Client: My target is a pyrin domain-containing protein from Percomorphaceae: MTSACTITEAIADILEDLSEQNFEKFRHLLLDRRTNPRIKRGRVEGKNFLGVTEVMVSTFTEDGALTVTEELLRKIGLNAEANHLGKMCFELKYWT

My starting antibody Fv is: VH: QVQLQQWGAGLLKPSETLSLTCAVYGGSFGPSIFSWIRQPPGKGLEWIGEIFDNGGTLYNPSLKSRVTMSVDTSKNQFSLKVSSVTAADTAVYFCARASGEYPGEDVWGKGTTVTVSS VL: QSVLTQPPSASGTPGQRVSISCSGSSSNIGRYFVWWYQQLPGTAPKLLIFANNKRPSGVPDRFSGSKSGTSASLAISGLRSEDEADYYCAASDRSSLSDVFGTGTKVTVL

Modelled complex:
Amino acid sequence: MTSACTITEAIADILEDLSEQNFEKFRHLLLDRRTNPRIKRGRVEGKNFLGVTEVMVSTFTEDGALTVTEELLRKIGLNAEANHLGKMCFELKYWT
Amino acid sequence: QVQLQQWGAGLLKPSETLSLTCAVYGGSFGPSIFSWIRQPPGKGLEWIGEIFDNGGTLYNPSLKSRVTMSVDTSKNQFSLKVSSVTAADTAVYFCARASGEYPGEDVWGKGTTVTVSS
Amino acid sequence: QSVLTQPPSASGTPGQRVSISCSGSSSNIGRYFVWWYQQLPGTAPKLLIFANNKRPSGVPDRFSGSKSGTSASLAISGLRSEDEADYYCAASDRSSLSDVFGTGTKVTVL
């Protein structure tokens, strides 16, 4: 699609362009979260950005996955990416 | 009708800090995306950056090291600072707001002419 | 810095159709919505088209937008003297995490 049509697509869009190092940090921090629901390692190990997105959405719902993704991006120091994700979701709500 | 009024110093010397403020009237301040755009004399539009209600920002990479934006929800205002100005920063500066409540409603200030003396 | 490329000028006589192209890349137009602004002489820009082809309230239907691949187009049918203005496309850009404007097109009504 030429633009993100859902929160799930917006998350996938952001994760797709992360460096290998930052994506590994993201996955590690996702597994290290201490609040329920937790994700077991077997669900995300070896998965690409699409697989990780699917696991997050099925675990947290779309809204929860958005919140978790923004939190983890900021923990990695990727504040601009978190802000851009927020912008896409703002635009999805009212521009489509 | 939502309107934007903008103000700030229009004549600066090189190395000074440009400071502009934009206030939202006639409607809700948020949820919104607030932007600053400039236009040098006889030239096109250049996006400077944007700020959300929560203070999150995105900046033009070529300006990022000198630009700071802020929002004050208690005053319904958002602001721009550009440090270390040169003659290249001479332009008309516009504030703009995209409404989260009314799709397709985009409101611009009238512009502030900023001149950086040589 | 990324920029969207537009022809510097376009012209027509009253009643004609004028089209303005906007050329981008896979990091902007190929990925995100395009919007268009009209800037009348001496004034602030005004939103003319959003979400590729949608018109805000009050914009006449003789203004239309379209998008294909990494390019977009604004068309003005039934050209009028009041349409003499500068026109800018815009889009978000994934690689720079910023918005970018087109280079602008001056439309002249002959």

Where does it sit?

Consultant: Mainly on the target's helical stretch from Ala80 to Trp95, reaching the acidic Asp13 and Asp17 and the N-terminal loop. Antibody residues carry HC or LC, for heavy or light chain, and are numbered sequentially along each; unprefixed residues are the target's. Every structure and effect here is computed, not measured.

Client: Does HC Pro31Leu/HC Ile33Ser/LC Arg31Met damage the interface?

Consultant: Yes, predicted binding suffers badly. In the baseline, LC Arg31 forms salt bridges with Asp13 and Asp17, and HC Ile33 rests against Phe90. Losing that charge and bulk may matter, but this candidate cannot be placed reliably, so its contacts are unknown.

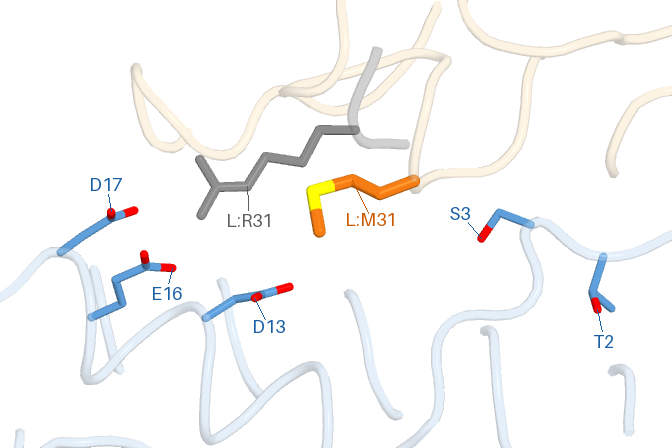
LC Arg31Met near Asp13 and Asp17, with the old side chain gray, the new orange and target residues blue. Each close-up shows one of several predicted models, with close polar atoms joined by dashes; a bond that most other predictions lack is treated as absent in the text.

Client: Can I order HC Ser99Val/LC Arg31Ser/LC Leu97Tyr without losing binding?

Consultant: No, expect it to drop. HC Val99 gains packing against Phe90, Glu91 and Tyr94, and LC Tyr97 keeps the leucine's partners. But the short, neutral LC Ser31 loses both salt bridges, the likeliest cost.

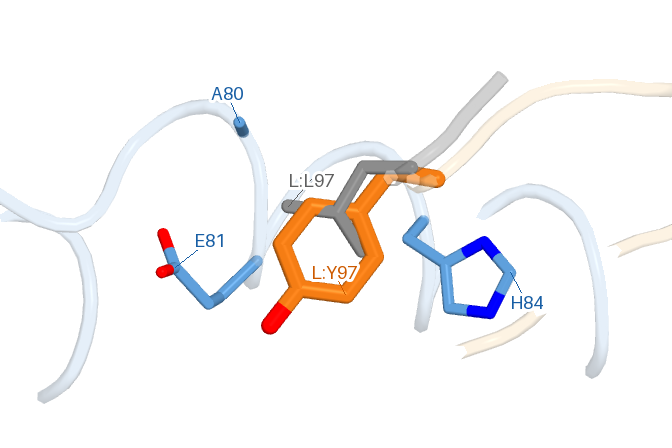
LC Leu97Tyr beside Ala80, Glu81 and His84.

Client: Is HC Thr57Val/HC Ala98Thr/HC Glu101Asp/LC Ser92Asp an upgrade or a downgrade?

Consultant: A predicted upgrade, and the new baseline. LC Asp92 turns a hydrogen bond with Lys87 into a salt bridge, joining HC Glu50 and LC Asp99 around that lysine, which may outweigh repulsion from nearby Glu91. HC Thr98 also meets Trp95, and HC Val57 keeps the backbone bond to Asn83. No single mutation can take the credit.

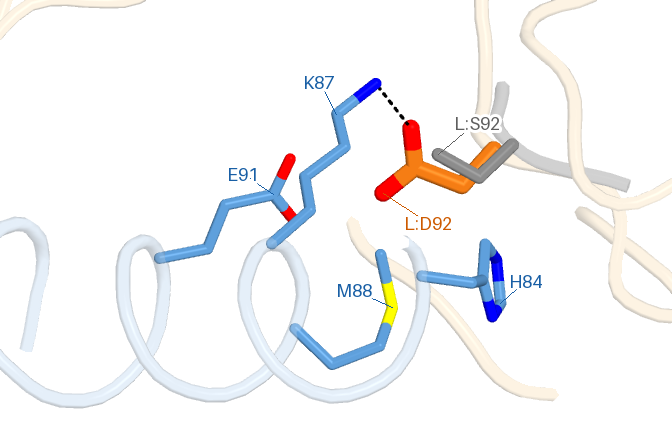
LC Ser92Asp among His84, Lys87, Met88 and Glu91.

Client: Would HC Val57Ile/LC Leu97Phe/LC Asp99Thr hurt binding?

Consultant: Yes, severely, by prediction. The first two mutations keep their partners, but LC Thr99 offers Lys87 only a hydrogen bond where the aspartate offers a salt bridge. Weaker charge pairing plausibly contributes.

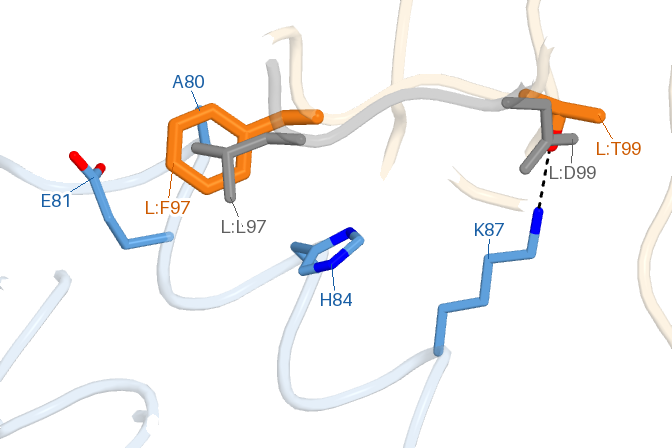
LC Leu97Phe/LC Asp99Thr with Ala80, Glu81, His84 and Lys87.

Client: Is HC Pro31Arg/HC Ser32Thr/LC Phe33Tyr safe to order?

Consultant: No, modelled binding falls steeply. HC Arg31 adds a hydrogen bond to Tyr94, but the LC ring leaves Ala4, Glu91, Trp95 and Thr96 for Met1 and Ser3. Any of the three could cause that shift.

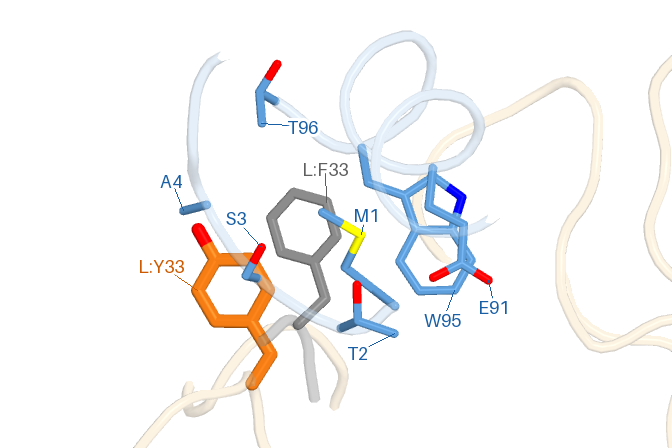
LC Phe33Tyr with Met1, Ser3, Glu91 and Trp95.

Client: Is HC Ser99Thr/HC Asp101Glu/LC Asp99Thr a step up or down?

Consultant: A predicted step down. HC Thr99 gains packing with Phe90 and Trp95, yet LC Thr99 again gives up its salt bridge, suggesting that Lys87 prefers a charged partner.

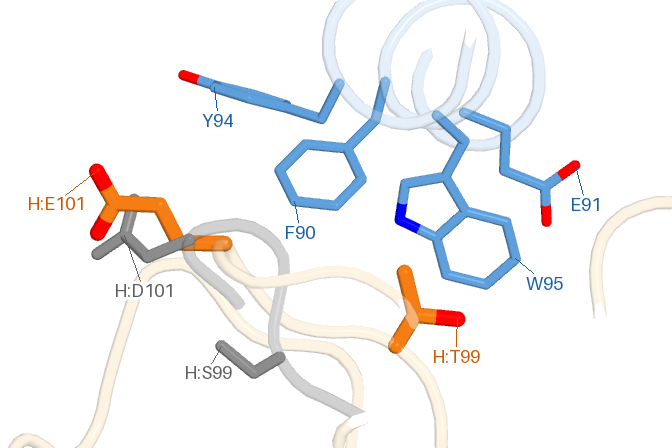
HC Ser99Thr/HC Asp101Glu near Phe90, Tyr94 and Trp95, with the old binder overlaid on the new pose.

Client: Does HC Pro31Ala/HC Val57Gly/LC Asn52Ser weaken the interface?

Consultant: Yes, binding is expected to suffer greatly. HC Ala31 loses the proline's packing against Tyr94, while HC Gly57 still bonds to Asn83. Removing proline and adding glycine may also loosen both loops.

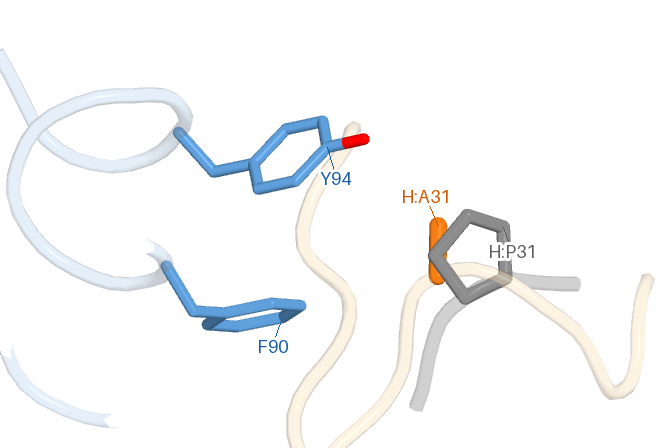
HC Pro31Ala beside Phe90 and Tyr94.

Client: Can I count on HC Pro31Met/HC Ile33Val/HC Val57Glu keeping its binding?

Consultant: No, the prediction is far worse. These mutations alter residues that touch Tyr94, Lys87, Phe90 and Asn83 in the baseline, but no trustworthy arrangement emerges to show which matters.

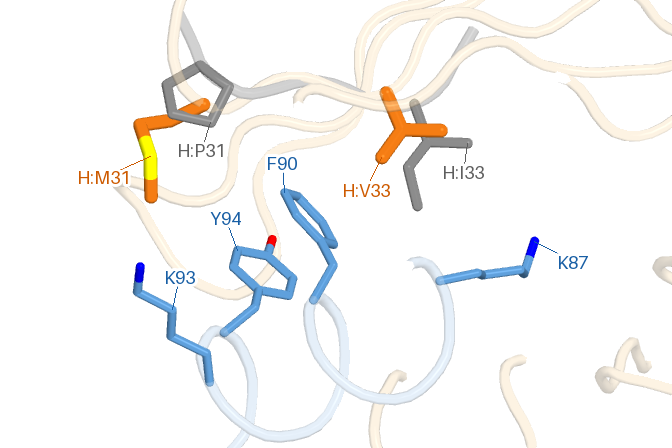
HC Pro31Met/HC Ile33Val near Lys87, Phe90 and Tyr94.

Client: Which way does HC Ser32Leu/LC Tyr32Arg move binding?

Consultant: Down, as computed. LC Arg32 gains a salt bridge to Glu91 but loses the tyrosine's packing against His84, and HC Leu32 makes no lasting contact. An aromatic ring may suit the His84 and Met88 surface better.

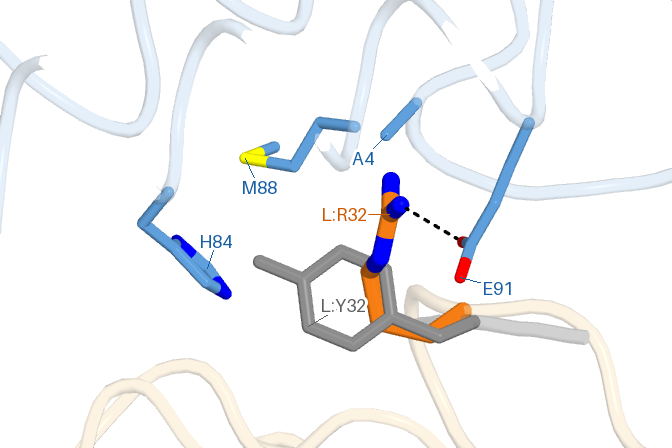
LC Tyr32Arg with His84, Met88 and Glu91.

Client: Does HC Thr98Pro/HC Glu105Lys/LC Asp93Glu do any damage?

Consultant: No, predicted binding benefits, and this becomes the baseline. HC Pro98 lies against Phe90, whereas the threonine meets Trp95. The other two new residues make no steady contact, but HC Phe52, HC Pro103 and LC Arg31 gain some. Proline may stiffen its loop usefully, though it is not tested alone.

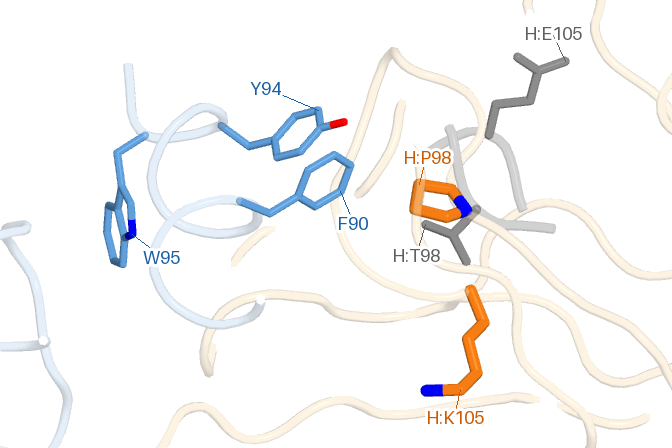
HC Thr98Pro/HC Glu105Lys with Phe90, Tyr94 and Trp95.

Client: Can I order HC Gly56Thr/LC Ile29Asn/LC Phe33Thr without worry?

Consultant: No, expect a large loss. HC Thr56 gains contact with Asn83, but LC Thr33 sits by Met1 and Thr2, giving up the phenylalanine's hold on Ser3 and Trp95. Threonine is probably too small to span that gap.

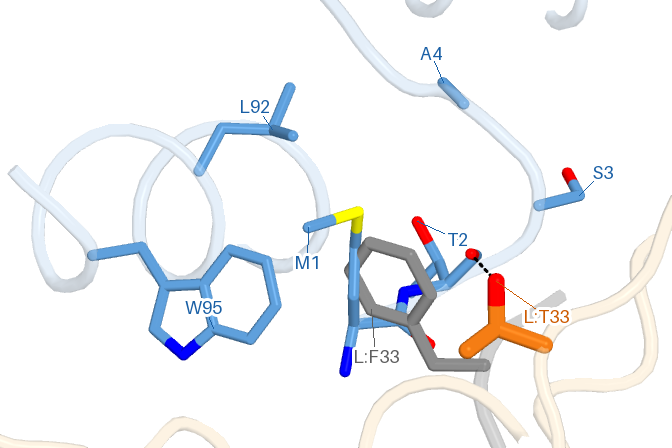
LC Phe33Thr with Met1, Thr2, Ser3 and Trp95.

Client: Upgrade or downgrade for HC Val57Thr/HC Asp101Glu/HC Tyr102Lys/HC Lys105Glu?

Consultant: A modelled downgrade. HC Lys102 and HC Glu105 gain backbone hydrogen bonds to Tyr94, while HC Pro103 comes away from Glu91 and Tyr94. The new bonds may not repay the lost packing.

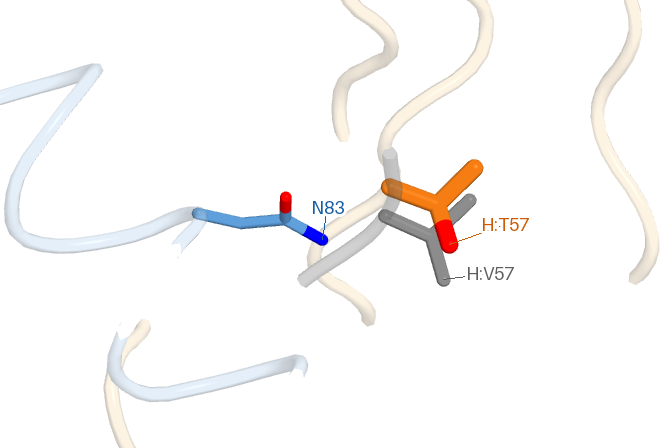
HC Val57Thr beside Asn83.

Client: Would LC Arg31Leu/LC Tyr32Phe harm the interface?

Consultant: Yes, predicted binding drops sharply. Leucine cannot make the arginine's salt bridges to Asp13, Glu16 and Asp17, and phenylalanine lacks the hydroxyl for bonding to Asp13. This acidic patch appears to need polar partners.

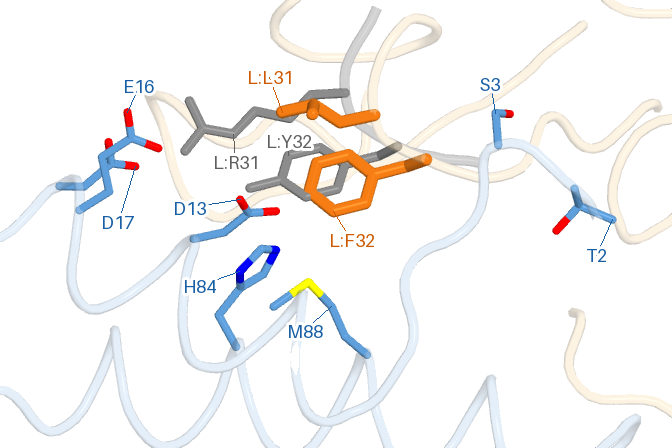
LC Arg31Leu/LC Tyr32Phe with Asp13, Glu16, Asp17 and His84.

Client: Could I order HC Gly100Ala/LC Phe33Tyr and keep binding?

Consultant: Yes, it is predicted to improve, and this candidate becomes the baseline. LC Tyr33 stays against Ser3 and Trp95 and adds packing and a hydrogen bond to Ala4's backbone, while HC Ala100 only grazes Tyr94. The same tyrosine appears in an earlier losing candidate, so its context seems to matter.

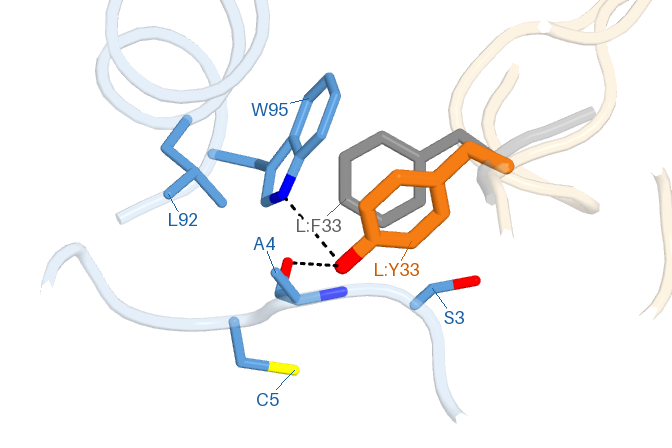
LC Phe33Tyr with Ser3, Ala4 and Trp95.

Client: Is HC Ala100Val/HC Pro103Gly/LC Arg31Ser/LC Ala51Arg better or worse?

Consultant: Much worse in the prediction. LC Ser31 abandons Asp13 and Asp17, and HC Gly103 loses the proline's packing against Tyr94 and Trp95. Both losses could contribute; LC Arg51 still touches Trp95.

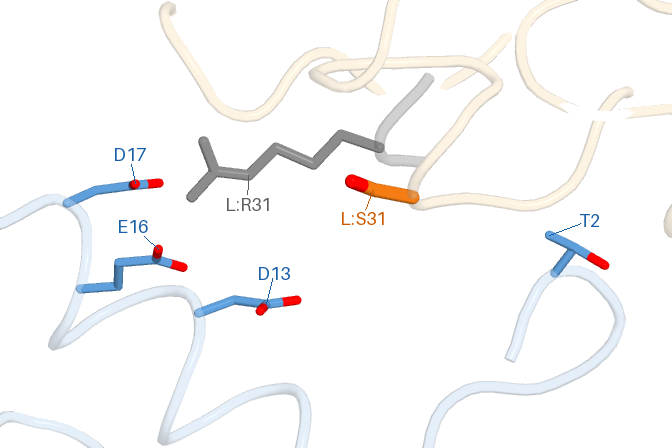
LC Arg31Ser near Asp13, Glu16 and Asp17.

Client: Does HC Phe52Tyr/HC Ser99Pro compromise binding?

Consultant: Yes, the expected loss is large, with no dependable pose. An added hydroxyl might crowd the ring's seat on Asn83, Gly86 and Lys87, or proline might disrupt the serine's backbone bond to Tyr94, but both are guesses.

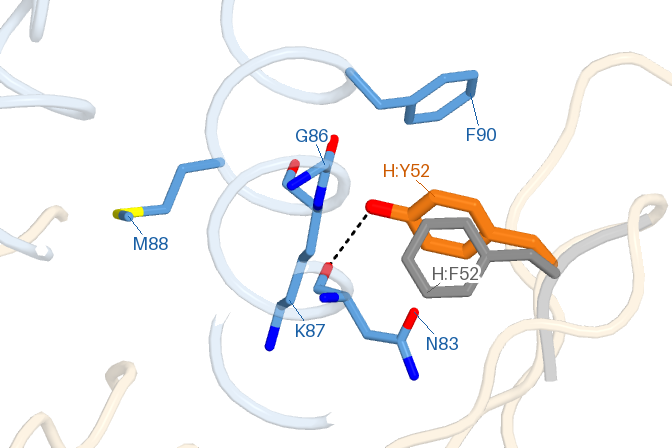
HC Phe52Tyr near Asn83, Gly86 and Lys87.

Client: Is HC Pro31Trp/LC Phe50Val a safe order?

Consultant: No, computed binding falls a long way. HC Trp31 merely brushes Phe90, as proline does, and LC Val50 still meets Trp95. LC Tyr33 loses Trp95 and LC Trp35 loses Glu91, but the contacts explain the drop only partly.

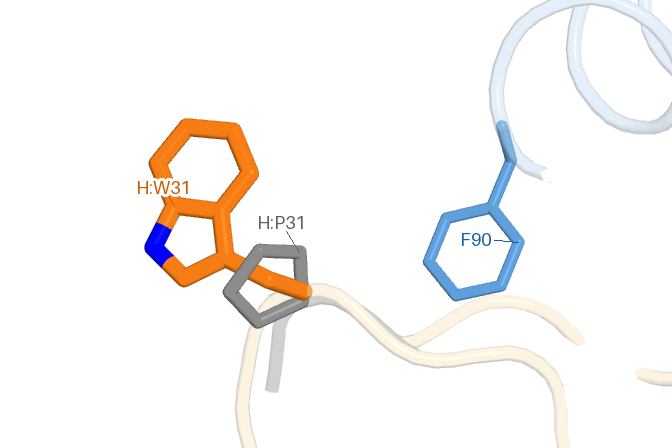
HC Pro31Trp beside Phe90.

Client: Which design comes out best?

Consultant: The current baseline, predicted to bind far better than the start, with a confidently modelled interface. It carries HC Thr57Val/HC Ala98Pro/HC Gly100Ala/HC Glu101Asp/HC Glu105Lys and LC Phe33Tyr/LC Ser92Asp/LC Asp93Glu.

Its sequence is: VH: QVQLQQWGAGLLKPSETLSLTCAVYGGSFGPSIFSWIRQPPGKGLEWIGEIFDNGGVLYNPSLKSRVTMSVDTSKNQFSLKVSSVTAADTAVYFCARPSADYPGKDVWGKGTTVTVSS VL: QSVLTQPPSASGTPGQRVSISCSGSSSNIGRYYVWWYQQLPGTAPKLLIFANNKRPSGVPDRFSGSKSGTSASLAISGLRSEDEADYYCAADERSSLSDVFGTGTKVTVL

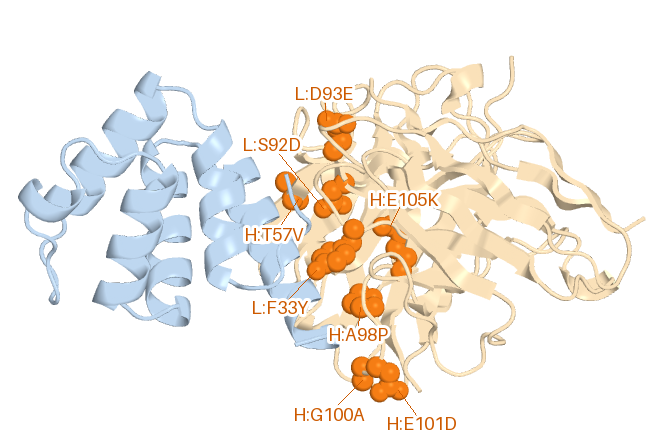
The final complex, with the target pale blue, the binder pale orange and side chains that differ from the start as orange spheres.

Client: What does this target want from a binder?

Consultant: The predictions favor matched charges in two places: HC Glu50, LC Asp92 and LC Asp99 around Lys87, and LC Arg31 and LC Arg94 at the acidic patch of Asp13 and Asp17. They also favor rings that both pack and hydrogen-bond, with LC Tyr32 reaching from His84 to Asp13 and LC Tyr33 from Trp95 to Ala4. Nonpolar side chains cover the helix: HC Leu58 and LC Leu97 by Ala80 and His84, HC Phe52 by Gly86, HC Ile33 and HC Pro98 on Phe90, and HC Pro103 on Tyr94 and Trp95.

They argue against neutralizing LC Arg31 or LC Asp99, removing the rings of LC Tyr32 or LC Tyr33, and replacing HC Pro31, despite its modest contact. Every candidate with such a change fares worse, though always alongside other mutations, so these are inferences from recurring patterns.